The starting design is a 125-residue nanobody that sits with its three CDR loops against a largely helical surface of its target, the small subunit of molybdopterin converting factor from Peptococcaceae.

Target sequence: MTVKIQVKFFAQLAIQTGCRSCTLEVPNNFYQAIEVIGARFNLPAKEKLGTYYSILINGKGYSYGLADNYELKDEDTLAFVPILSGG

Starting nanobody: QVQLVESGGGVVQTGDSLMLSCTVSGHTSSTIYNGWFRQTPRKQREFVAAIGVLFGSTIYGNSVKGRFTVSRDNAKNMVYLRMNSLKPEDTAVYFCAVGLKIRPVSSDASDYDYWGQGTQVTVSS

Predicted structure:
């Protein structure tokens, strides 16, 4: 099952991807969706990416520790934002 | 061109653990996901597990869920299958595979582009 979401990249990722904001059709499973997004935009692997960026779902911060079955909904926003306060 | 070599197969007893390895070489920067499949003489090839290269997302076949764990070492470009609580039904030739298409990890063998030659796992009762 797929959903249409808004993907937003900030700072260096916006420049690298050419996508400040894009509408994409992705799998509704969160981890599958970020795998597809990462491959599509040639993102670095999570060990490097997670050092410098967090992923927000509808403005709420998530780490890479969400439940395996977390589902995205149509019109959700995934934002890749720099980690500003450390850690 | 991608080449895959499985290792770590062998003969073990029911209840034992075993870890398989798959070395992925060649033009590996285009690899998007890895899969493990298994084949017995009497059955069609069965999906075992798959893992995404970038974020480590995983899926498992129903018969191995909870017992097997797929993982990757991205620095070494190696894929692992840790098999716990082995049963005689797990006896098979295990194949490593890679997919190059931009898509989610898949349980469908037709979504994989390169395959290893396989390693035998035999679980005695």
């Amino acid at each position: 099952m797929t959903v249409k979401i808004q993907v937003k990249f900030f700072a260096q990722l916006a420049i690298q991807t050419g996508c400040r904001s894009c509408t994409l059709e992705v799998p509704n499973n969160f981890y599958q969706a970020i795998e597809v997004i990462g491959a599509r935009f040639n993102l670095p692997a999570k060990e490097k990416l997670g050092t410098y960026y967090s992923i927000l779902i509808n403005g709420k911060g998530y780490s890479y520790g969400l439940a395996d079955n977390y589902e995205l909904k149509d019109e959700d926003t995934l934002a890749f934002v720099p980690i500003l306060s450390g850690g | 061109q991608v080449q895959l070599v499985e290792s770590g197969g062998g003969v073990v007893q029911t209840g034992d653990s075993l870890m398989l390895s798959c070395t992925v070489s060649g033009h590996t920067s285009s690899t998007i996901y890895n899969g493990w499949f298994r084949q017995t003489p009497r059955k069609q090839r069965e999906f075992v597990a798959a893992i995404g290269v970038l974020f480590g997302s995983t899926i498992y076949g129903n018969s191995v869920k909870g017992r097997f764990t797929v993982s990757r070492d991205n620095a070494k470009n190696m894929v692992y299958l840790r098999m716990n609580s082995l049963k005689p039904e797990d006896t098979a030739v295990y194949f490593c595979a890679v997919g190059l298409k931009i898509r989610p990890v898949s349980s469908d063998a037709s979504d994989y582009d390169y395959w290893g030659q396989g390693t035998q796992v035999t679980v005695s009762s």

Residues are numbered sequentially along each chain, without an antibody numbering scheme. All structures and effects on binding described here come from prediction, not from laboratory measurement.

In CDR2, the binder's Val53, Leu54, Phe55 and Ser57 all use their backbones to hydrogen bond with the target's Glu35, while the leucine and phenylalanine side chains rest on the surrounding surface. From CDR1, Ile32 touches target Ala39. In CDR3, Ile102 meets target Ala39 and Arg40, and Pro104 lies against target Pro27, Gln32 and Val36. Each round makes one substitution in the parent sequence, the best design up to that point, and is judged against it.

The first round changes valine 105 to isoleucine in CDR3, where the valine only grazes target Gln32. Predicted binding is greatly improved, and this becomes the parent sequence. Ile105 packs against Gln32 and hydrogen bonds to it through its backbone, probably because one extra carbon closes a gap while preserving valine's branched shape. Elsewhere, binder Ser57 gains a hydrogen bond to the backbone of target Tyr31, while binder Val53 loses its bond to Glu35 and binder Ile102 its contact with Arg40.

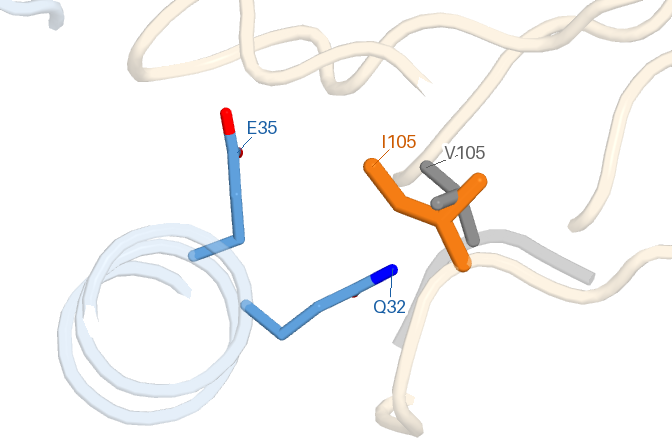
Valine 105 to isoleucine beside target Gln32 and Glu35, with the old side chain in gray, the new one in orange and target residues in blue. The close-ups each come from a single predicted structure, whose polar contacts are dashed; the text counts only contacts that most of the models share.

Next comes phenylalanine 55 to tyrosine in CDR2. The ring touches target Ile34, Glu35, Lys46, Leu49 and Tyr64, and its backbone bonds to Glu35 and Lys46. The calculation strongly disfavors the substitution and yields no reliable bound arrangement. The added hydroxyl may be hard to accommodate in a partly hydrophobic site.

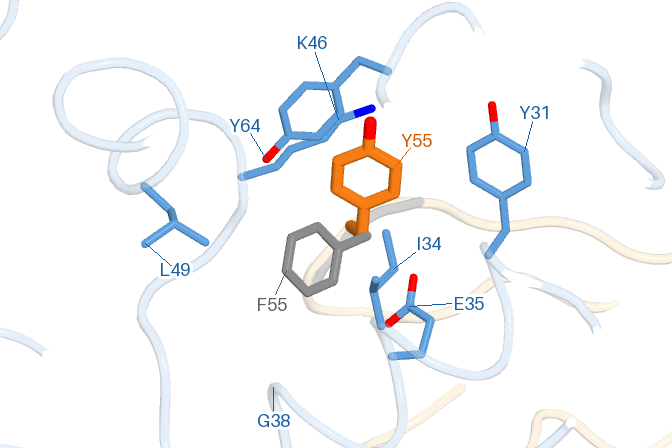
Phenylalanine 55 to tyrosine, overlaid on the parent's pose near target Ile34, Glu35, Lys46, Leu49 and Tyr64.

The third round takes isoleucine 105 to phenylalanine, replacing the side chain that packs on target Gln32. Predicted binding is sharply reduced, and the nanobody can no longer be placed with confidence. A rigid aromatic ring may not fit where the compact isoleucine does.

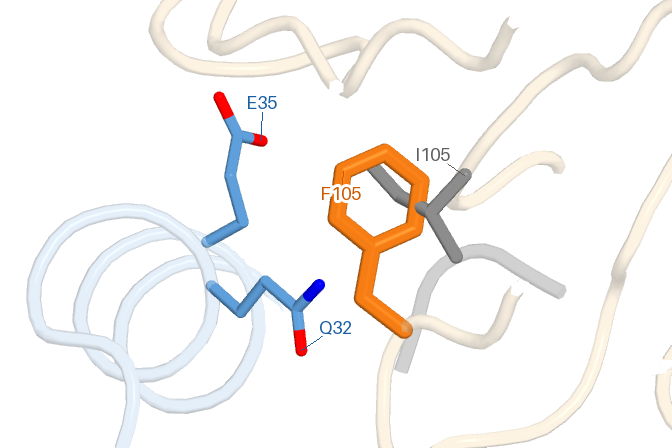
Isoleucine 105 to phenylalanine, with target Gln32 and Glu35.

In CDR1, the substitution of isoleucine 32 to threonine alters the residue resting on target Ala39. It is heavily disfavored by the calculation, and the pose becomes uncertain. Threonine is also branched but smaller and more polar, so it likely makes a poorer partner for alanine's methyl group.

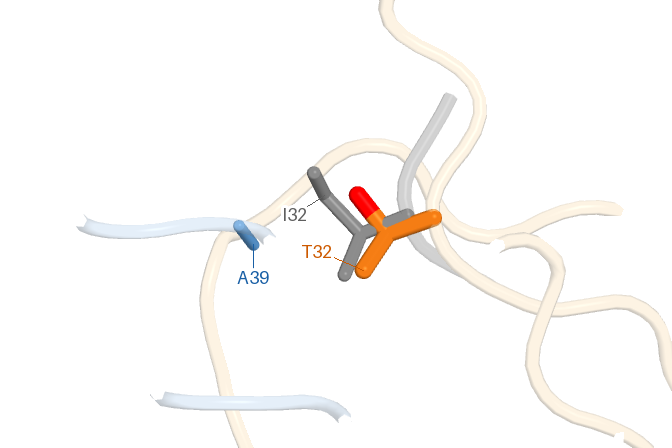
Isoleucine 32 to threonine, with target Ala39.

The following round changes arginine 103 to tryptophan at a CDR3 position that just brushes target Val36. Predicted binding is much reduced, with no dependable model of the complex. So light a contact explains little, although replacing a flexible, charged side chain with a bulky ring could disturb the loop.

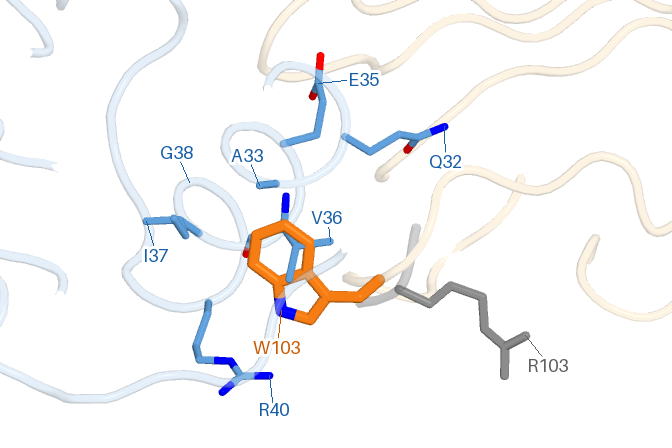
Arginine 103 to tryptophan, overlaid on the parent's pose near target Val36 and Arg40.

In CDR2, serine 57 to threonine modifies a residue that packs on target Tyr31 and Glu35, hydrogen bonds to the Tyr31 backbone, and binds Glu35 through both side chain and backbone. Predicted binding is improved, so Thr57 joins Ile105 in the parent sequence. The contacts stay the same and do not explain the gain. Threonine keeps the hydroxyl, and its extra methyl group may help hold it in position.

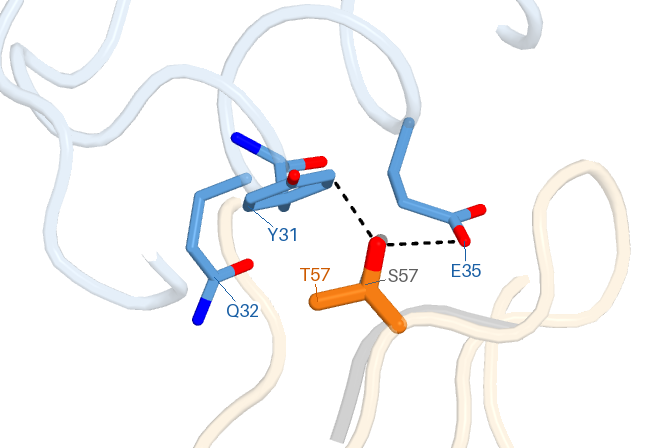
Serine 57 to threonine, with target Tyr31, Gln32 and Glu35.

Round seven tests serine 29 to leucine in CDR1, where the serine has no consistent contact with the target. The calculation strongly disfavors it and finds no convincing pose. Interface contacts offer no explanation, though an effect on the loop's own shape is possible.

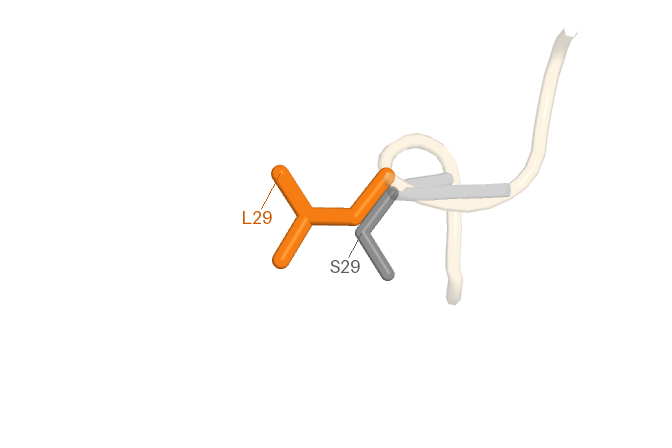
Serine 29 to leucine, overlaid on the parent's pose, with no target residue close enough to draw.

Changing threonine 57 to glycine removes the side chain that lies against target Tyr31 and Glu35 and hydrogen bonds to both. Predicted binding is greatly reduced. Gly57 retains only the backbone bond to Glu35, and binder Phe55 loses its backbone bond to target Lys46. The backbone alone appears insufficient here, and glycine's flexibility may also loosen the loop.

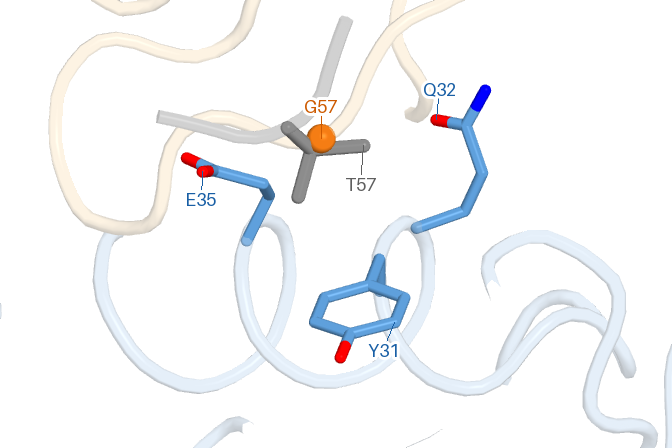
Threonine 57 to glycine, with target Tyr31, Gln32 and Glu35.

The next substitution, isoleucine 105 to leucine, rearranges the same atoms beside target Gln32. It is strongly disfavored by the calculation, which cannot settle on a binding mode. Size alone therefore cannot account for this position's preference. Valine and isoleucine branch at the beta carbon, next to the backbone, whereas leucine and phenylalanine do not, and that branching may set up the contact.

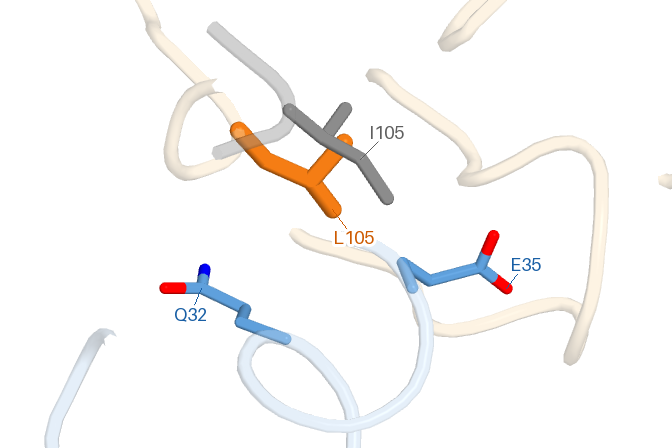
Isoleucine 105 to leucine, with target Gln32 and Glu35.

With threonine 57 to lysine, the hydroxyl-bearing residue at target Tyr31 and Glu35 gives way to a long, positively charged one. Predicted binding is severely reduced, and no trustworthy pose emerges. A nearby glutamate does not guarantee a useful salt bridge, and this site seems to need a short hydrogen-bonding side chain.

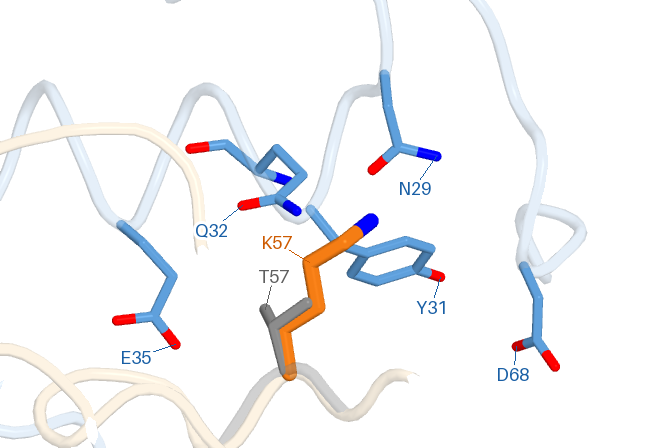
Threonine 57 to lysine, overlaid on the parent's pose near target Tyr31, Gln32, Glu35 and Asp68.

Round eleven changes leucine 54 to isoleucine. This CDR2 leucine covers target Gly38, Ala39 and Ala45, and its backbone bonds to Glu35 and to the backbone of Lys46. The calculation disfavors the substitution. Ile54 keeps both bonds but no longer touches Ala45, and new contacts from binder Phe55 to target Ile55 and binder Pro104 to target Gln32 do not compensate. Leucine's more distant branch probably spans these small residues better.

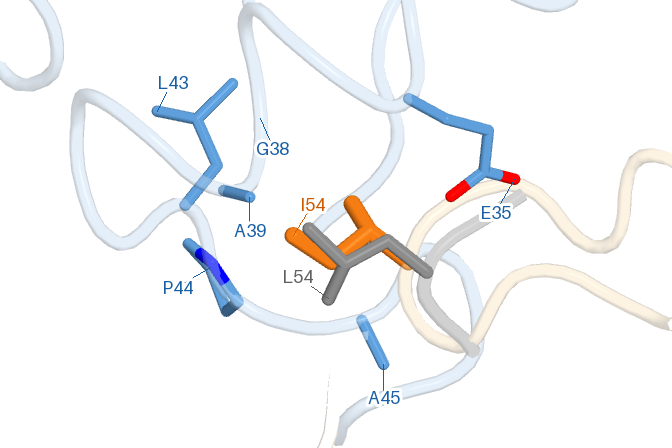
Leucine 54 to isoleucine, with target Glu35, Gly38, Ala39 and Ala45.

At the neighboring position, phenylalanine 55 to glutamate replaces the ring lying among target Ile34, Glu35, Lys46 and Leu49. Predicted binding is drastically reduced, leaving the placement of the nanobody unresolved. The likely costs are lost hydrophobic packing and a negative charge close to Glu35, which any attraction to Lys46 fails to offset.

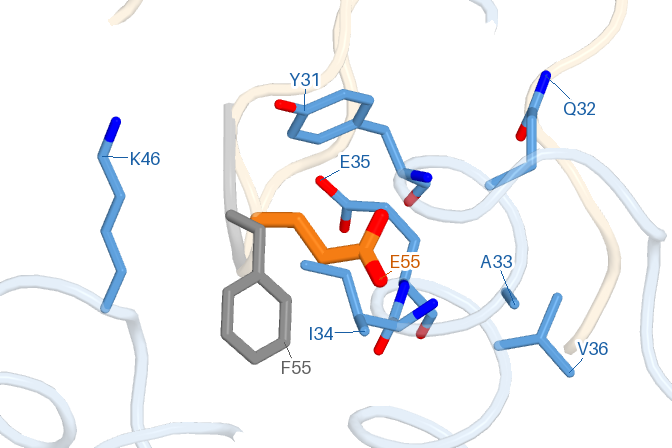
Phenylalanine 55 to glutamate, overlaid on the parent's pose near target Ile34, Glu35 and Lys46.

In CDR3, isoleucine 102 to valine shortens a residue that touches target Ala39 and, in the current parent's model, Arg40. Predicted binding is essentially unchanged, and the parent sequence keeps its isoleucine. Valine makes both contacts, suggesting that the extra carbon contributes little.

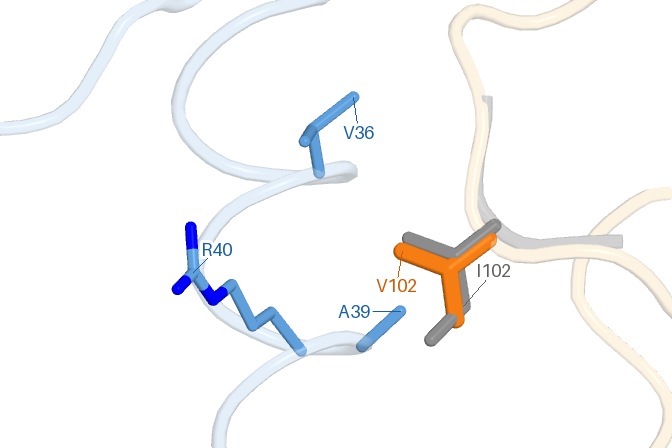
Isoleucine 102 to valine, with target Val36, Ala39 and Arg40.

The substitution of leucine 54 to glutamine puts a polar amide at the position covering target Gly38, Ala39 and Ala45. Predicted binding is reduced. Gln54 preserves the backbone bonds and adds packing on Glu35, but misses Ala45. Binder Phe55 also loses its packing and hydrogen bond with target Lys46 while gaining contact with target Tyr53. Both replacements for Leu54 give up Ala45, which suggests that reaching it matters.

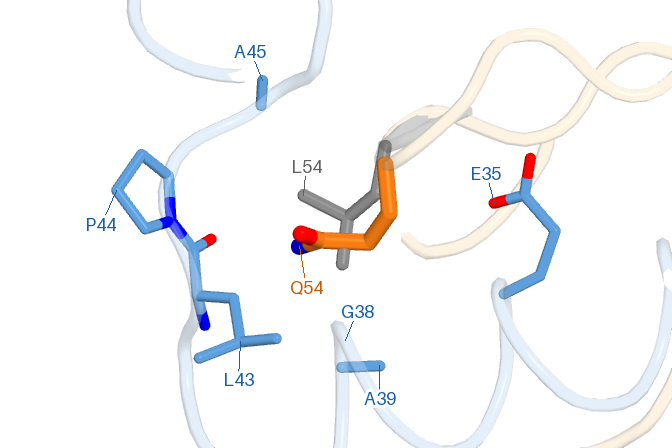
Leucine 54 to glutamine, with target Glu35, Gly38, Ala39 and Ala45.

Round fifteen changes proline 104 to asparagine in CDR3, where the proline rests against target Pro27. The calculation strongly disfavors this, and the resulting pose is unreliable. Proline offers both a nonpolar surface and a constrained backbone, and losing either might unsettle the adjacent Ile105.

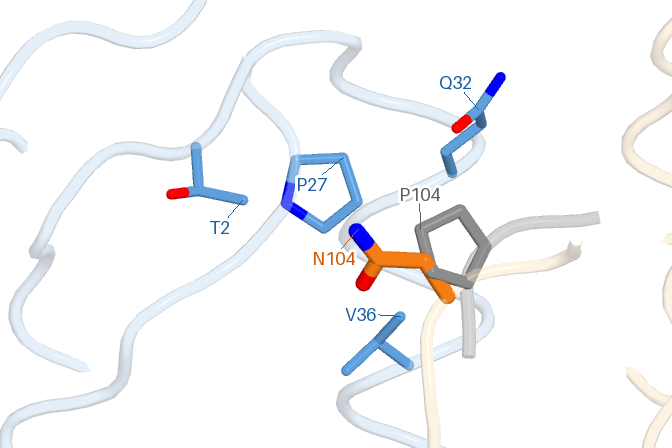
Proline 104 to asparagine, with target Pro27, Gln32 and Val36.

Then isoleucine 105 to tyrosine exchanges the residue packed and hydrogen bonded against target Gln32. Predicted binding is greatly reduced, with no well-defined complex. Although its hydroxyl could in principle bond to a glutamine, tyrosine fares like phenylalanine and leucine, consistent with a need for a compact, beta-branched side chain.

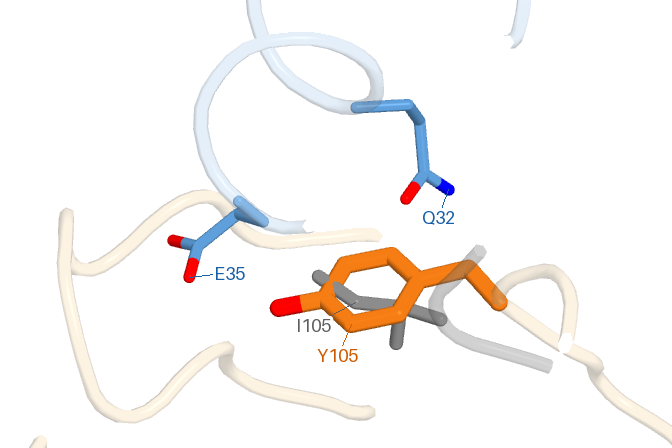
Isoleucine 105 to tyrosine, overlaid on the parent's pose near target Gln32 and Glu35.

The next round revisits phenylalanine 55 to tyrosine, now in a parent carrying Thr57. Here the phenylalanine packs on target Ile34, Glu35, Lys46 and Leu49. The substitution is again strongly disfavored by the calculation. This time a pose is available, in which Tyr55 hydrogen bonds to target Tyr53 but loses both packing and the backbone bond with Lys46. Satisfying the hydroxyl may shift the ring, so a new hydrogen bond need not be a net gain.

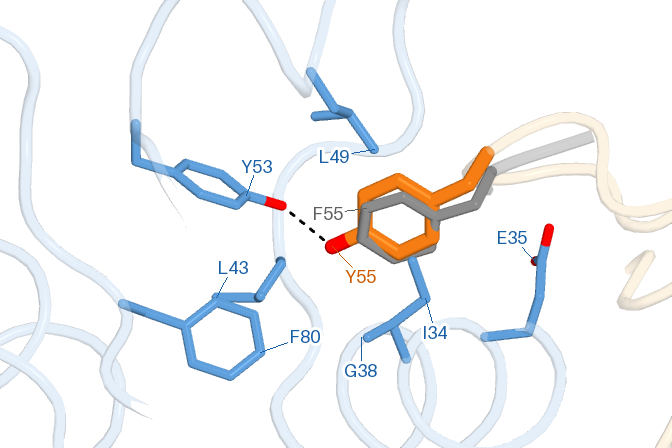
Phenylalanine 55 to tyrosine, with target Ile34, Glu35, Leu49 and Tyr53.

Round eighteen changes glycine 56 to tyrosine in CDR2, where the glycine's only contact is a backbone hydrogen bond to target Glu35. Predicted binding is improved, and the substitution is kept. Tyr56 preserves that bond and both packs against and hydrogen bonds to target Glu47. Reaching this additional residue probably outweighs the loss of the backbone bond between binder Phe55 and target Lys46.

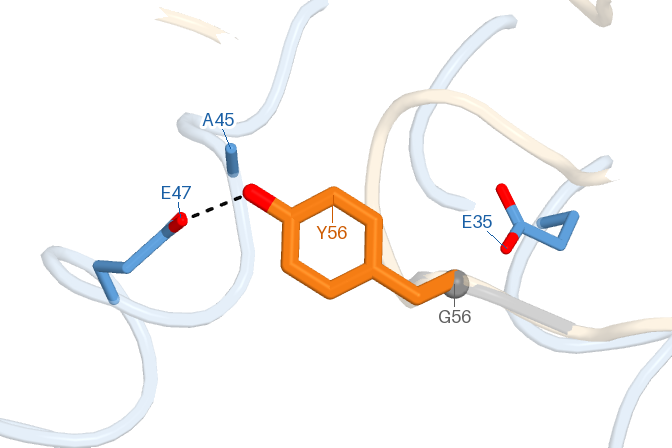
Glycine 56 to tyrosine, with target Glu35, Ala45 and Glu47.

The best design overall combines valine 105 to isoleucine, serine 57 to threonine and glycine 56 to tyrosine. Its predicted binding is greatly improved over the start, and its interface is modelled with confidence.

Final nanobody: QVQLVESGGGVVQTGDSLMLSCTVSGHTSSTIYNGWFRQTPRKQREFVAAIGVLFYTTIYGNSVKGRFTVSRDNAKNMVYLRMNSLKPEDTAVYFCAVGLKIRPISSDASDYDYWGQGTQVTVSS

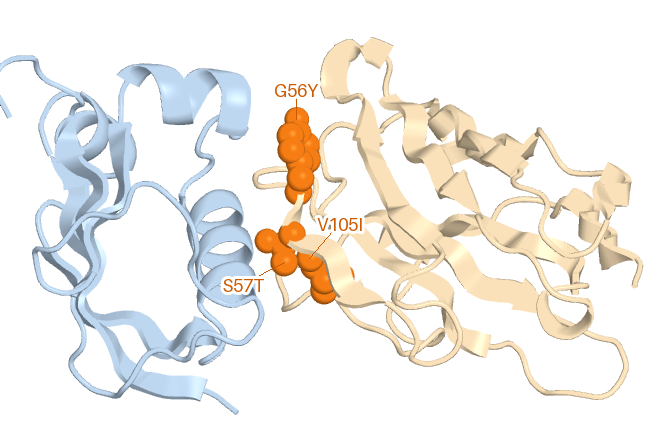
The final complex, with the target in pale blue, the binder in pale orange and the side chains that differ from the start as orange spheres.

For this target, the predictions favor a CDR2 whose backbone, at binder positions 54 to 57, gathers around target Glu35. They prefer leucine at 54 to cover target Gly38, Ala39 and Ala45, and phenylalanine at 55 against target Ile34, Lys46 and Leu49. Position 56 has room for a tyrosine that reaches target Glu47. Position 57 suits a small hydroxyl-bearing residue, threonine more than serine, to engage target Tyr31 and Glu35.

In the other loops, the calculation favors compact nonpolar residues: isoleucine at binder position 32 and isoleucine or valine at 102 against target Ala39, proline at 104 against target Pro27, and beta-branched isoleucine at 105 against target Gln32.

The predictions argue against polar replacements at 32, 54, 55 and 104, isoleucine at 54, glycine or lysine at 57, and leucine or an aromatic ring at 105. They also disfavor leucine at 29 and tryptophan at 103, so a position with little target contact should not be assumed free to change.